A tryptophan lies on a strand of the target, a cupin domain-containing protein from Burkholderiaceae, in a site that mixes hydrophobic and charged side chains. The binder is a 122-residue nanobody. Structures and outcomes alike are computed, with binding judged from predicted complexes rather than measured.

Target sequence: MKKQPEKKDKSAKEEKSAKKEKSPKKGQSTKSSPSKIQSALPYVVNVDNVREIERLNGEHWGSAWKPLTPALDSIPGRLGANLTRLPPGRTACPFHAHAREDEVFFVLSGRGVLRYGNALQEIRAGDCISCPAGMGVAHQLANPFDEDLLFFAVGLNDPHEVCTYPDTGKVMIRSLNKVARLAETPYLDGEPDTPRVLELARSIAGVSVGKSKGKNKKRKR

Starting nanobody: EVQLVESGGGLVQPGGSLRLSCAASGFTLEDNIIGWFRQAPGQEREFVAWIIFPTGFTYYSDSAKGRFTISRDNAKNTVYLQMNSLKPEDTGVYFCAKKHAGYNSGGLMDSWGQGTQVTVSS

Co-folded model of the target and the binder:
Amino acid sequence: MKKQPEKKDKSAKEEKSAKKEKSPKKGQSTKSSPSKIQSALPYVVNVDNVREIERLNGEHWGSAWKPLTPALDSIPGRLGANLTRLPPGRTACPFHAHAREDEVFFVLSGRGVLRYGNALQEIRAGDCISCPAGMGVAHQLANPFDEDLLFFAVGLNDPHEVCTYPDTGKVMIRSLNKVARLAETPYLDGEPDTPRVLELARSIAGVSVGKSKGKNKKRKR
Amino acid sequence: EVQLVESGGGLVQPGGSLRLSCAASGFTLEDNIIGWFRQAPGQEREFVAWIIFPTGFTYYSDSAKGRFTISRDNAKNTVYLQMNSLKPEDTGVYFCAKKHAGYNSGGLMDSWGQGTQVTVSS
């Protein structure tokens, strides 16, 4: 009769207790994570340890986000990723198209609406949204529902980006640090019939625009 | 309105030191990555140092490591660059710059100051 081996039941219980002892890996959660020596290069980031940044404007603009990729910020103009929370009734940014920066959004929870070119559709957890640069196709995410929309957002950080905003006709030119409306003009509009360089070249001895130096021909005659 | 104002540039002999200041207004340091770039005549603007908020981590270019120190004073909303053992190749206009931490979809990535001239004359 091998029920004496049910003392192994005690062993089994002690194994469970031992597992609980080994589960002082819960103390692992207290192990400096990120540790003090985290190499000062936090290339492993847990969202539970990131402070959320919130930027709201009025009732319908803005979001909150947790930056996830501080290791990529050491050299500006690269890739970045956020965990973004878009509260009910809001959109984070205007409807826009990128010249250079690809973007990807992956919905983790909640529901939202995607405006993409001329299309409008509902989005939900598990949806992955690709926004290629250079195609002239604008996009915008919004949350018209009553619970938070949570998504992972990844994009390029190009210092020479140009971004257009079709709803308002604005253009953002990142290298100039400007948002403005453009007025289209012909390429030579406002340029004189005699280019300035040729006018200036007349001051150089032996150089003329078909004449010796300093002849005061009026522009736009 | 967001402004970054650099100060502390000037003329210094090789081996000397300067301390640059970047006074920030219109935003708080805590939500931003802030630092310094420099541009020598005829050169592209190059990275010098960043300080990452809120973690406080600092990053330096290879040319700055060991000689320059970036620091902050949150009460004054100011970031500093202490430059020691200056060399002629450190000559240039030094710009303070900032961006929000992480990714900034569809908006301005960086804001820049006007710059302050640093000249290391041999």

Numbering runs sequentially along each chain and follows no antibody scheme. Each candidate makes one or more replacements in the incumbent, the best nanobody so far, and is compared with it. The first incumbent is the starting design, which cannot be placed reliably on the target.

With Asp31→Arg in CDR1 and Gly107→Tyr in CDR3, one would expect weaker binding than with the incumbent. The pair reverses a charge and puts a ring where there was no side chain. Neither design has a dependable pose, so contacts cannot explain the result, and both replacements are dropped.

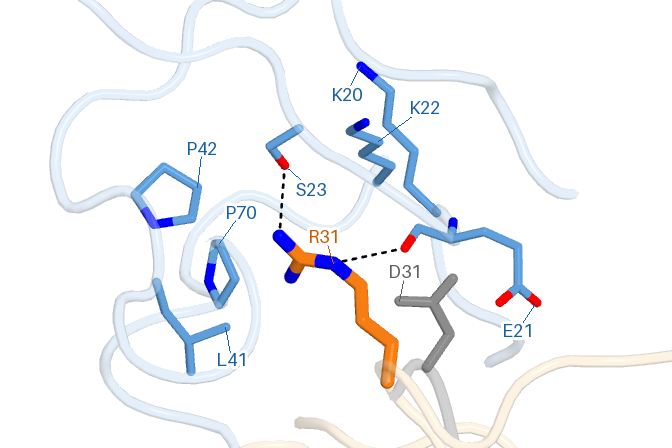
Asp31→Arg, old binder overlaid on the new pose, with the old side chain gray, the new one orange and target residues, including Glu21, Leu41 and Pro70, blue. Throughout, dashed lines are the polar contacts of just the one model drawn; the text counts only contacts that most of the models share.

For Ile33→Val in CDR1 with Ser111→Ala in CDR3, predicted affinity declines from the incumbent's. One replacement trims a carbon and the other removes a hydroxyl. The binding mode remains too uncertain to say which matters, and the starting design stays.

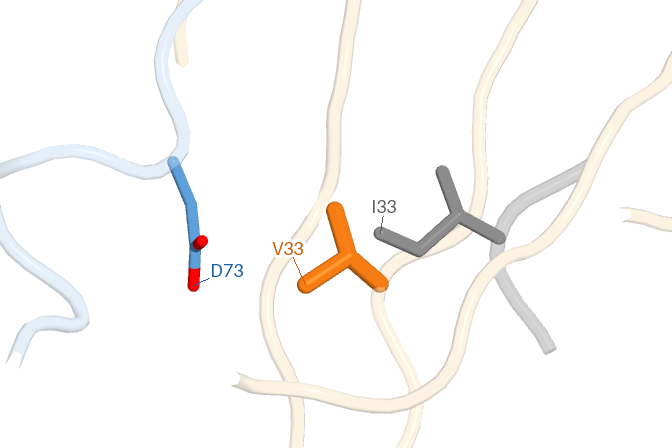
Ile33→Val, shown with target Asp73.

The modelled interface for Pro54→Glu, in CDR2, is likely worse than the incumbent's. Glutamate frees the backbone from proline's ring and adds a negative charge, but with no trustworthy pose there is no partner to assign to it. Proline is retained.

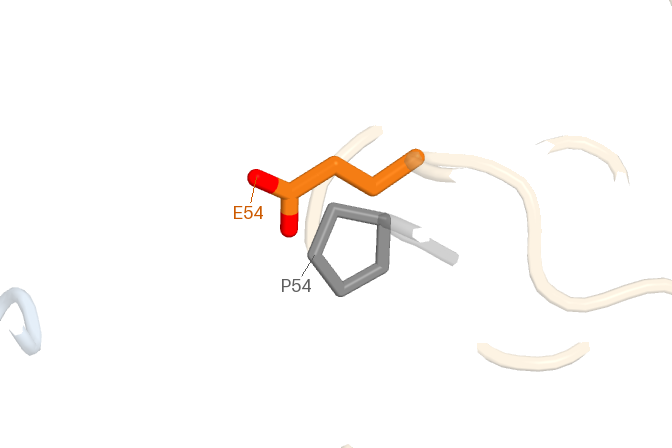
Pro54→Glu, old binder overlaid on the new pose, with no target residue close enough to draw.

The His100→Tyr candidate, altered in CDR3, is expected to bind far more tightly than the incumbent. Where the histidine version has no settled placement, binder Tyr100 rests against target Ile53, Arg55 and Trp65. These strand residues offer a branched hydrocarbon, a flat cationic group and an indole, all plausible partners for a larger aromatic ring. This candidate becomes the incumbent.

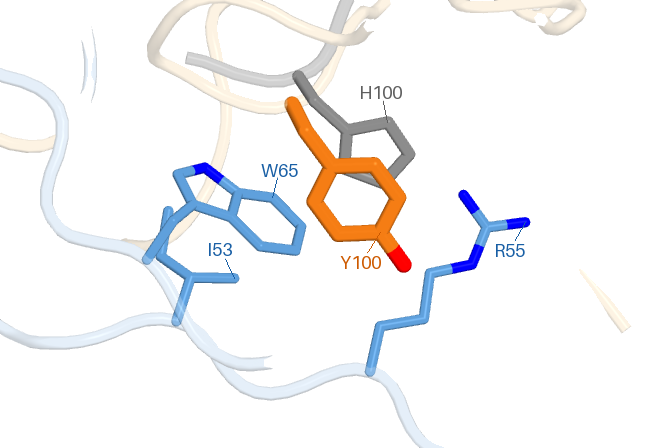
His100→Tyr beside target Ile53, Arg55 and Trp65.

Tyr103→Thr, in CDR3, lowers predicted affinity relative to the incumbent. The binder's tyrosine fits against target Gly80, Ala81, Glu103, Ala153, Val154 and Gly155, with a hydrogen bond to that glutamate and a backbone hydrogen bond to target Asn82. Threonine instead meets target Trp65 in a shifted pose. Binder Trp50 gains target Ile75, while binder Ser105 loses its hydrogen bond to target His96. Threonine seems too short to fill the tyrosine's space, and is not kept.

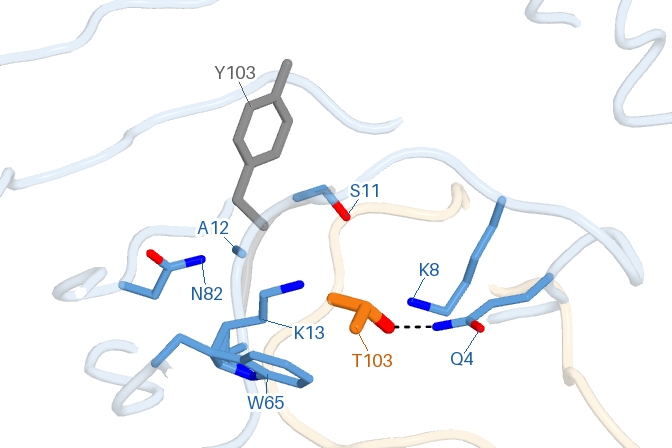
Tyr103→Thr, with target residues including Trp65 and Asn82.

With Asp110→Glu in CDR3, the computed interface is likely about as good as the incumbent's. The aspartate only grazes target Asn177, whereas the longer glutamate forms a salt bridge with target Arg55. The pose moves, giving binder Met109 a backbone hydrogen bond to target Asn177 and taking binder Ala101 off target Pro67. Gains and losses may cancel, and the aspartate stays.

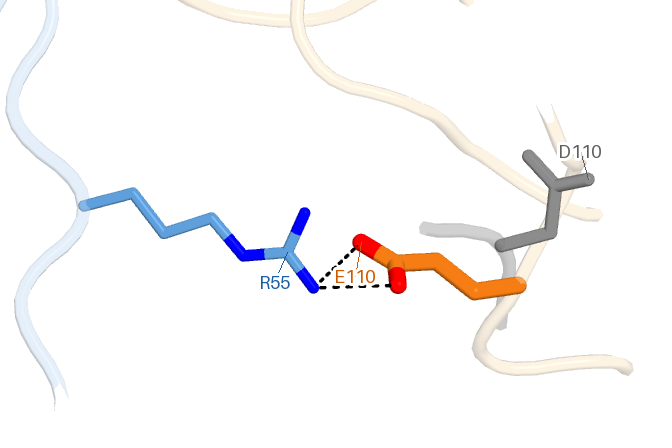
Asp110→Glu and target Arg55, with the old binder overlaid on the new pose.

One would expect Thr58→Tyr in CDR2, together with Gly102→Met in CDR3, to weaken the incumbent's binding. Binder position 58 makes a backbone hydrogen bond to target Gln38 either way. Methionine lies against target Trp65, where glycine only brushes target Pro67 and Asn82. The altered pose adds contacts for binder Glu30, Trp50 and Tyr59, but binder Ala101 leaves target Pro67, and binder Tyr103 loses its packing and hydrogen bond with target Glu103. Those losses may outweigh the additions, and neither replacement is kept.

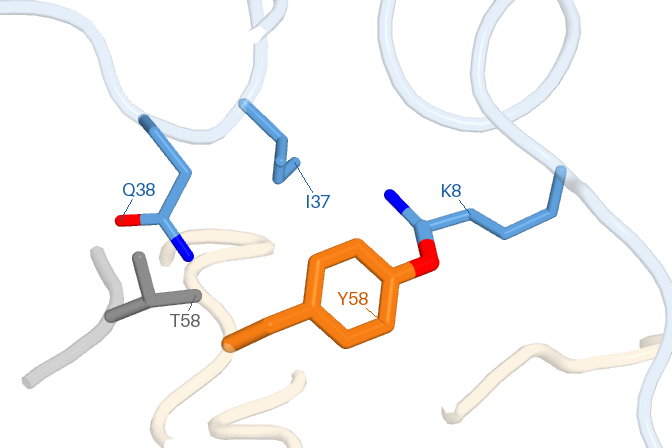
Thr58→Tyr near target Lys8, Ile37 and Gln38.

For Gly102→Glu with Tyr103→Val, both in CDR3, predicted affinity falls far below the incumbent's. The nanobody no longer has a reliable pose. Valine cannot reproduce the tyrosine's broad packing or side-chain hydrogen bonding, and glutamate adds charge next door. Either could contribute, and the incumbent stands.

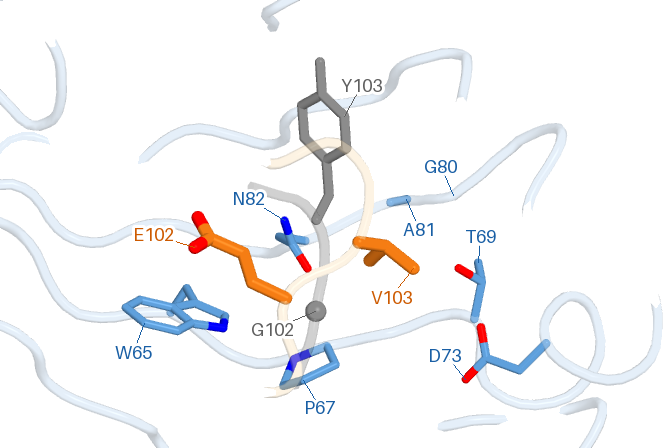
Gly102→Glu and Tyr103→Val, with target residues including Trp65, Pro67, Asp73 and Asn82.

The predicted interface for Ser105→Gln with Met109→Phe, both in CDR3, is likely better than the incumbent's. Serine hydrogen-bonds to target His96 and Glu103, while glutamine finds no consistent partner. Methionine skims target Asn157 and Arg174, while phenylalanine makes a backbone hydrogen bond to target Asn177. As the pose adjusts, binder Phe57 gains target Ser74, binder Tyr59 moves from that serine to target Ile75, and binder Ala101 and Leu108 lose target Pro67 and Val179, respectively. These exchanges do not clearly explain the gain, and both replacements pass into the new incumbent.

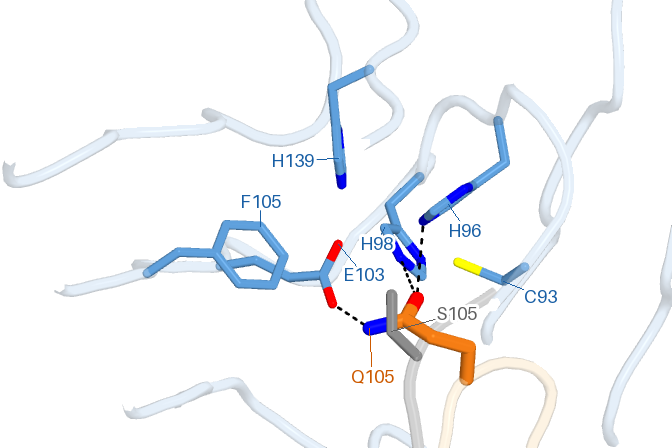
Ser105→Gln, with target residues including His96, His98 and Glu103.

The Gly102→Tyr candidate, changed in CDR3, is expected to bind more weakly than the incumbent. Glycine makes only glancing contacts, whereas tyrosine covers target loop residues Pro67, Pro70, Asp73 and Ser74. Binder Tyr100 and Ala101 gain hydrogen bonds, but the displaced pose brings binder Lys98 near the like-charged target Arg55. It also pulls binder Asp31 off target Ile53, and binder Phe57 off target Leu41 and Ser74. Bulk here appears to cost the fit elsewhere, so glycine remains.

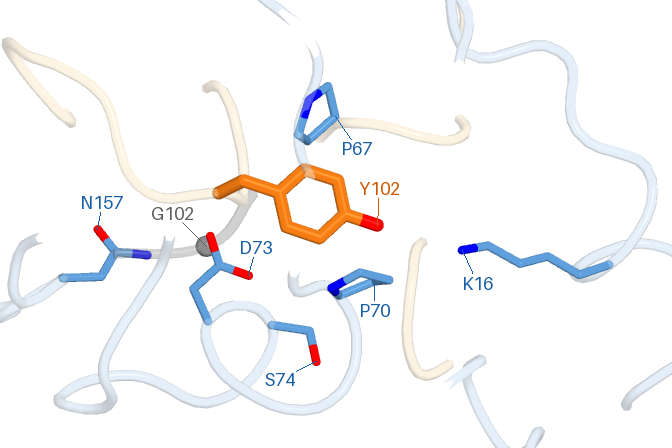
Gly102→Tyr, old binder overlaid on the new pose, with target residues including Pro67, Pro70, Asp73 and Ser74.

Asp31→Phe, in CDR1, brings a steep drop from the incumbent's predicted affinity. The aspartate forms a salt bridge with target Arg51 and sits against target Ile53. Phenylalanine touches both but cannot pair with the arginine's charge. Elsewhere, binder Tyr59 merely trades target Ile75 for Ser74, so the lost salt bridge is the probable cause. The aspartate is kept.

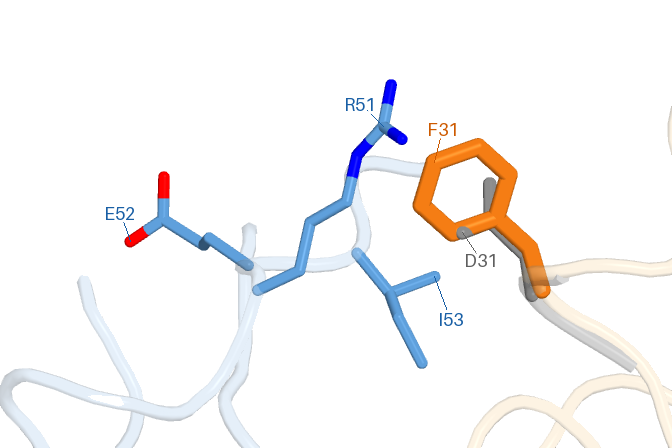
Asp31→Phe beside target Arg51, Glu52 and Ile53.

For Gln105→Arg in CDR3, the modelled interface is likely poorer than the incumbent's. Glutamine has no lasting contact here, and arginine only brushes target Ser63, Trp65, Asn82 and Ala92 as the pose changes. A long, charged side chain with no salt bridge may be costly to accommodate, although the contacts say little. Glutamine stays.

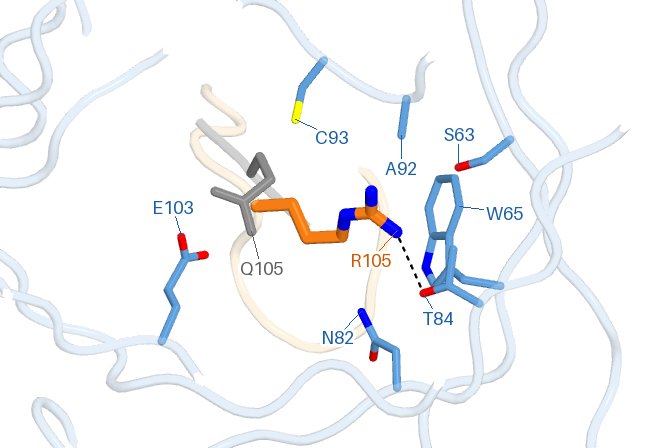
Gln105→Arg, with target residues including Ser63, Trp65, Asn82 and Ala92.

With Pro54→Glu and Phe57→Ala, both in CDR2, one would expect tighter binding than with the incumbent. Proline has no regular partner, while glutamate forms a salt bridge with target Arg51. Alanine keeps the phenylalanine's contact with target Leu41 but gives up target Ser74 and Ile75. Binder Trp50 now settles against that serine, and binder Glu30 gains a backbone hydrogen bond to target Arg51. The new charge pair plausibly helps, but Pro54→Glu alone fares worse in the starting design, so any benefit seems to depend on the alanine or on earlier replacements. Both are carried forward.

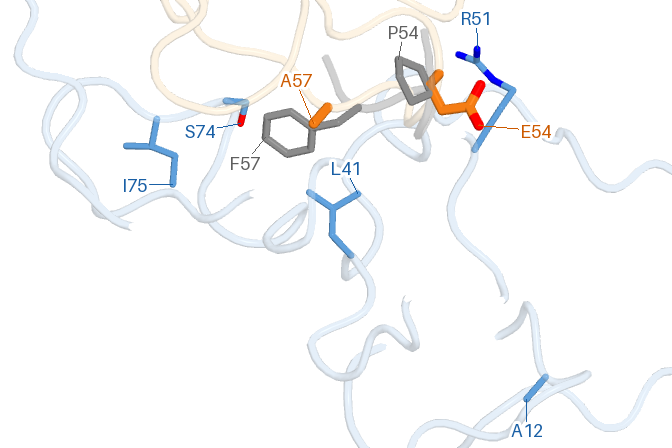
Pro54→Glu and Phe57→Ala, with target residues including Leu41, Arg51, Ser74 and Ile75.

For Asp31→Trp in CDR1 with Thr58→Ser in CDR2, predicted affinity declines sharply from the incumbent's. Tryptophan lies against target Ile53 and Pro67, giving up the aspartate's salt bridge to target Arg51. Binder position 58 swaps a faint contact with target Ser74 for one with Gln38. In the rearranged pose, binder Glu30 exchanges its backbone hydrogen bond to the arginine for a salt bridge and CDR3 gains contacts, but binder Trp50 loses its hold on target Ser74. The result fits a preference for aspartate at binder position 31 without isolating it, and neither replacement is kept.

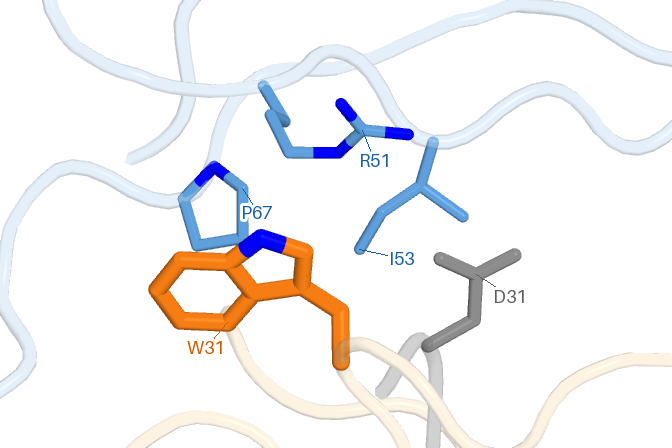
Asp31→Trp beside target Arg51, Ile53 and Pro67.

The best design overall carries Pro54→Glu, Phe57→Ala, His100→Tyr, Ser105→Gln and Met109→Phe. It has a confidently modelled interface and is predicted to bind far better than the start.

Final nanobody: EVQLVESGGGLVQPGGSLRLSCAASGFTLEDNIIGWFRQAPGQEREFVAWIIFETGATYYSDSAKGRFTISRDNAKNTVYLQMNSLKPEDTGVYFCAKKYAGYNQGGLFDSWGQGTQVTVSS

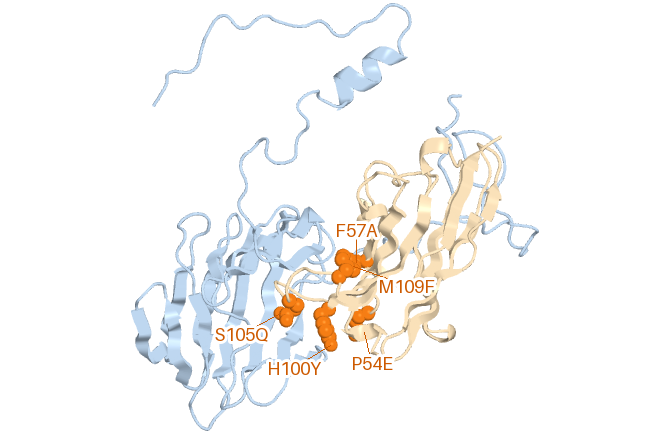
The whole final complex, with the target pale blue, the binder pale orange and side chains that differ from the start as orange spheres.

Against this target, the predictions favor two tyrosines in CDR3. Binder Tyr100 covers target Ile53, Arg55 and Trp65, while binder Tyr103 fills the space around target Gly80, Ala81 and Ala153 to Leu156 and hydrogen-bonds to target Glu103. They also favor acidic side chains facing the target's arginines. Binder Asp31 has the clearest support and is joined at target Arg51 by binder Glu54. Binder Asp110 pairs with target Arg55 in the final model, and glutamate shows no advantage where it is tried.

Around these positions, binder Trp50, Ile52 and Tyr59 lie along the target loop from Asp73 to Pro76, and binder Leu108 and Phe109 meet the stretch around target Asn177. Binder Glu54 with Ala57, and Gln105 with Phe109, are supported only as pairs. The predictions argue against aromatic rings at binder position 31, small side chains at 103, arginine at 105, and bulk in place of the glycine at 102, even when that bulk adds contacts of its own.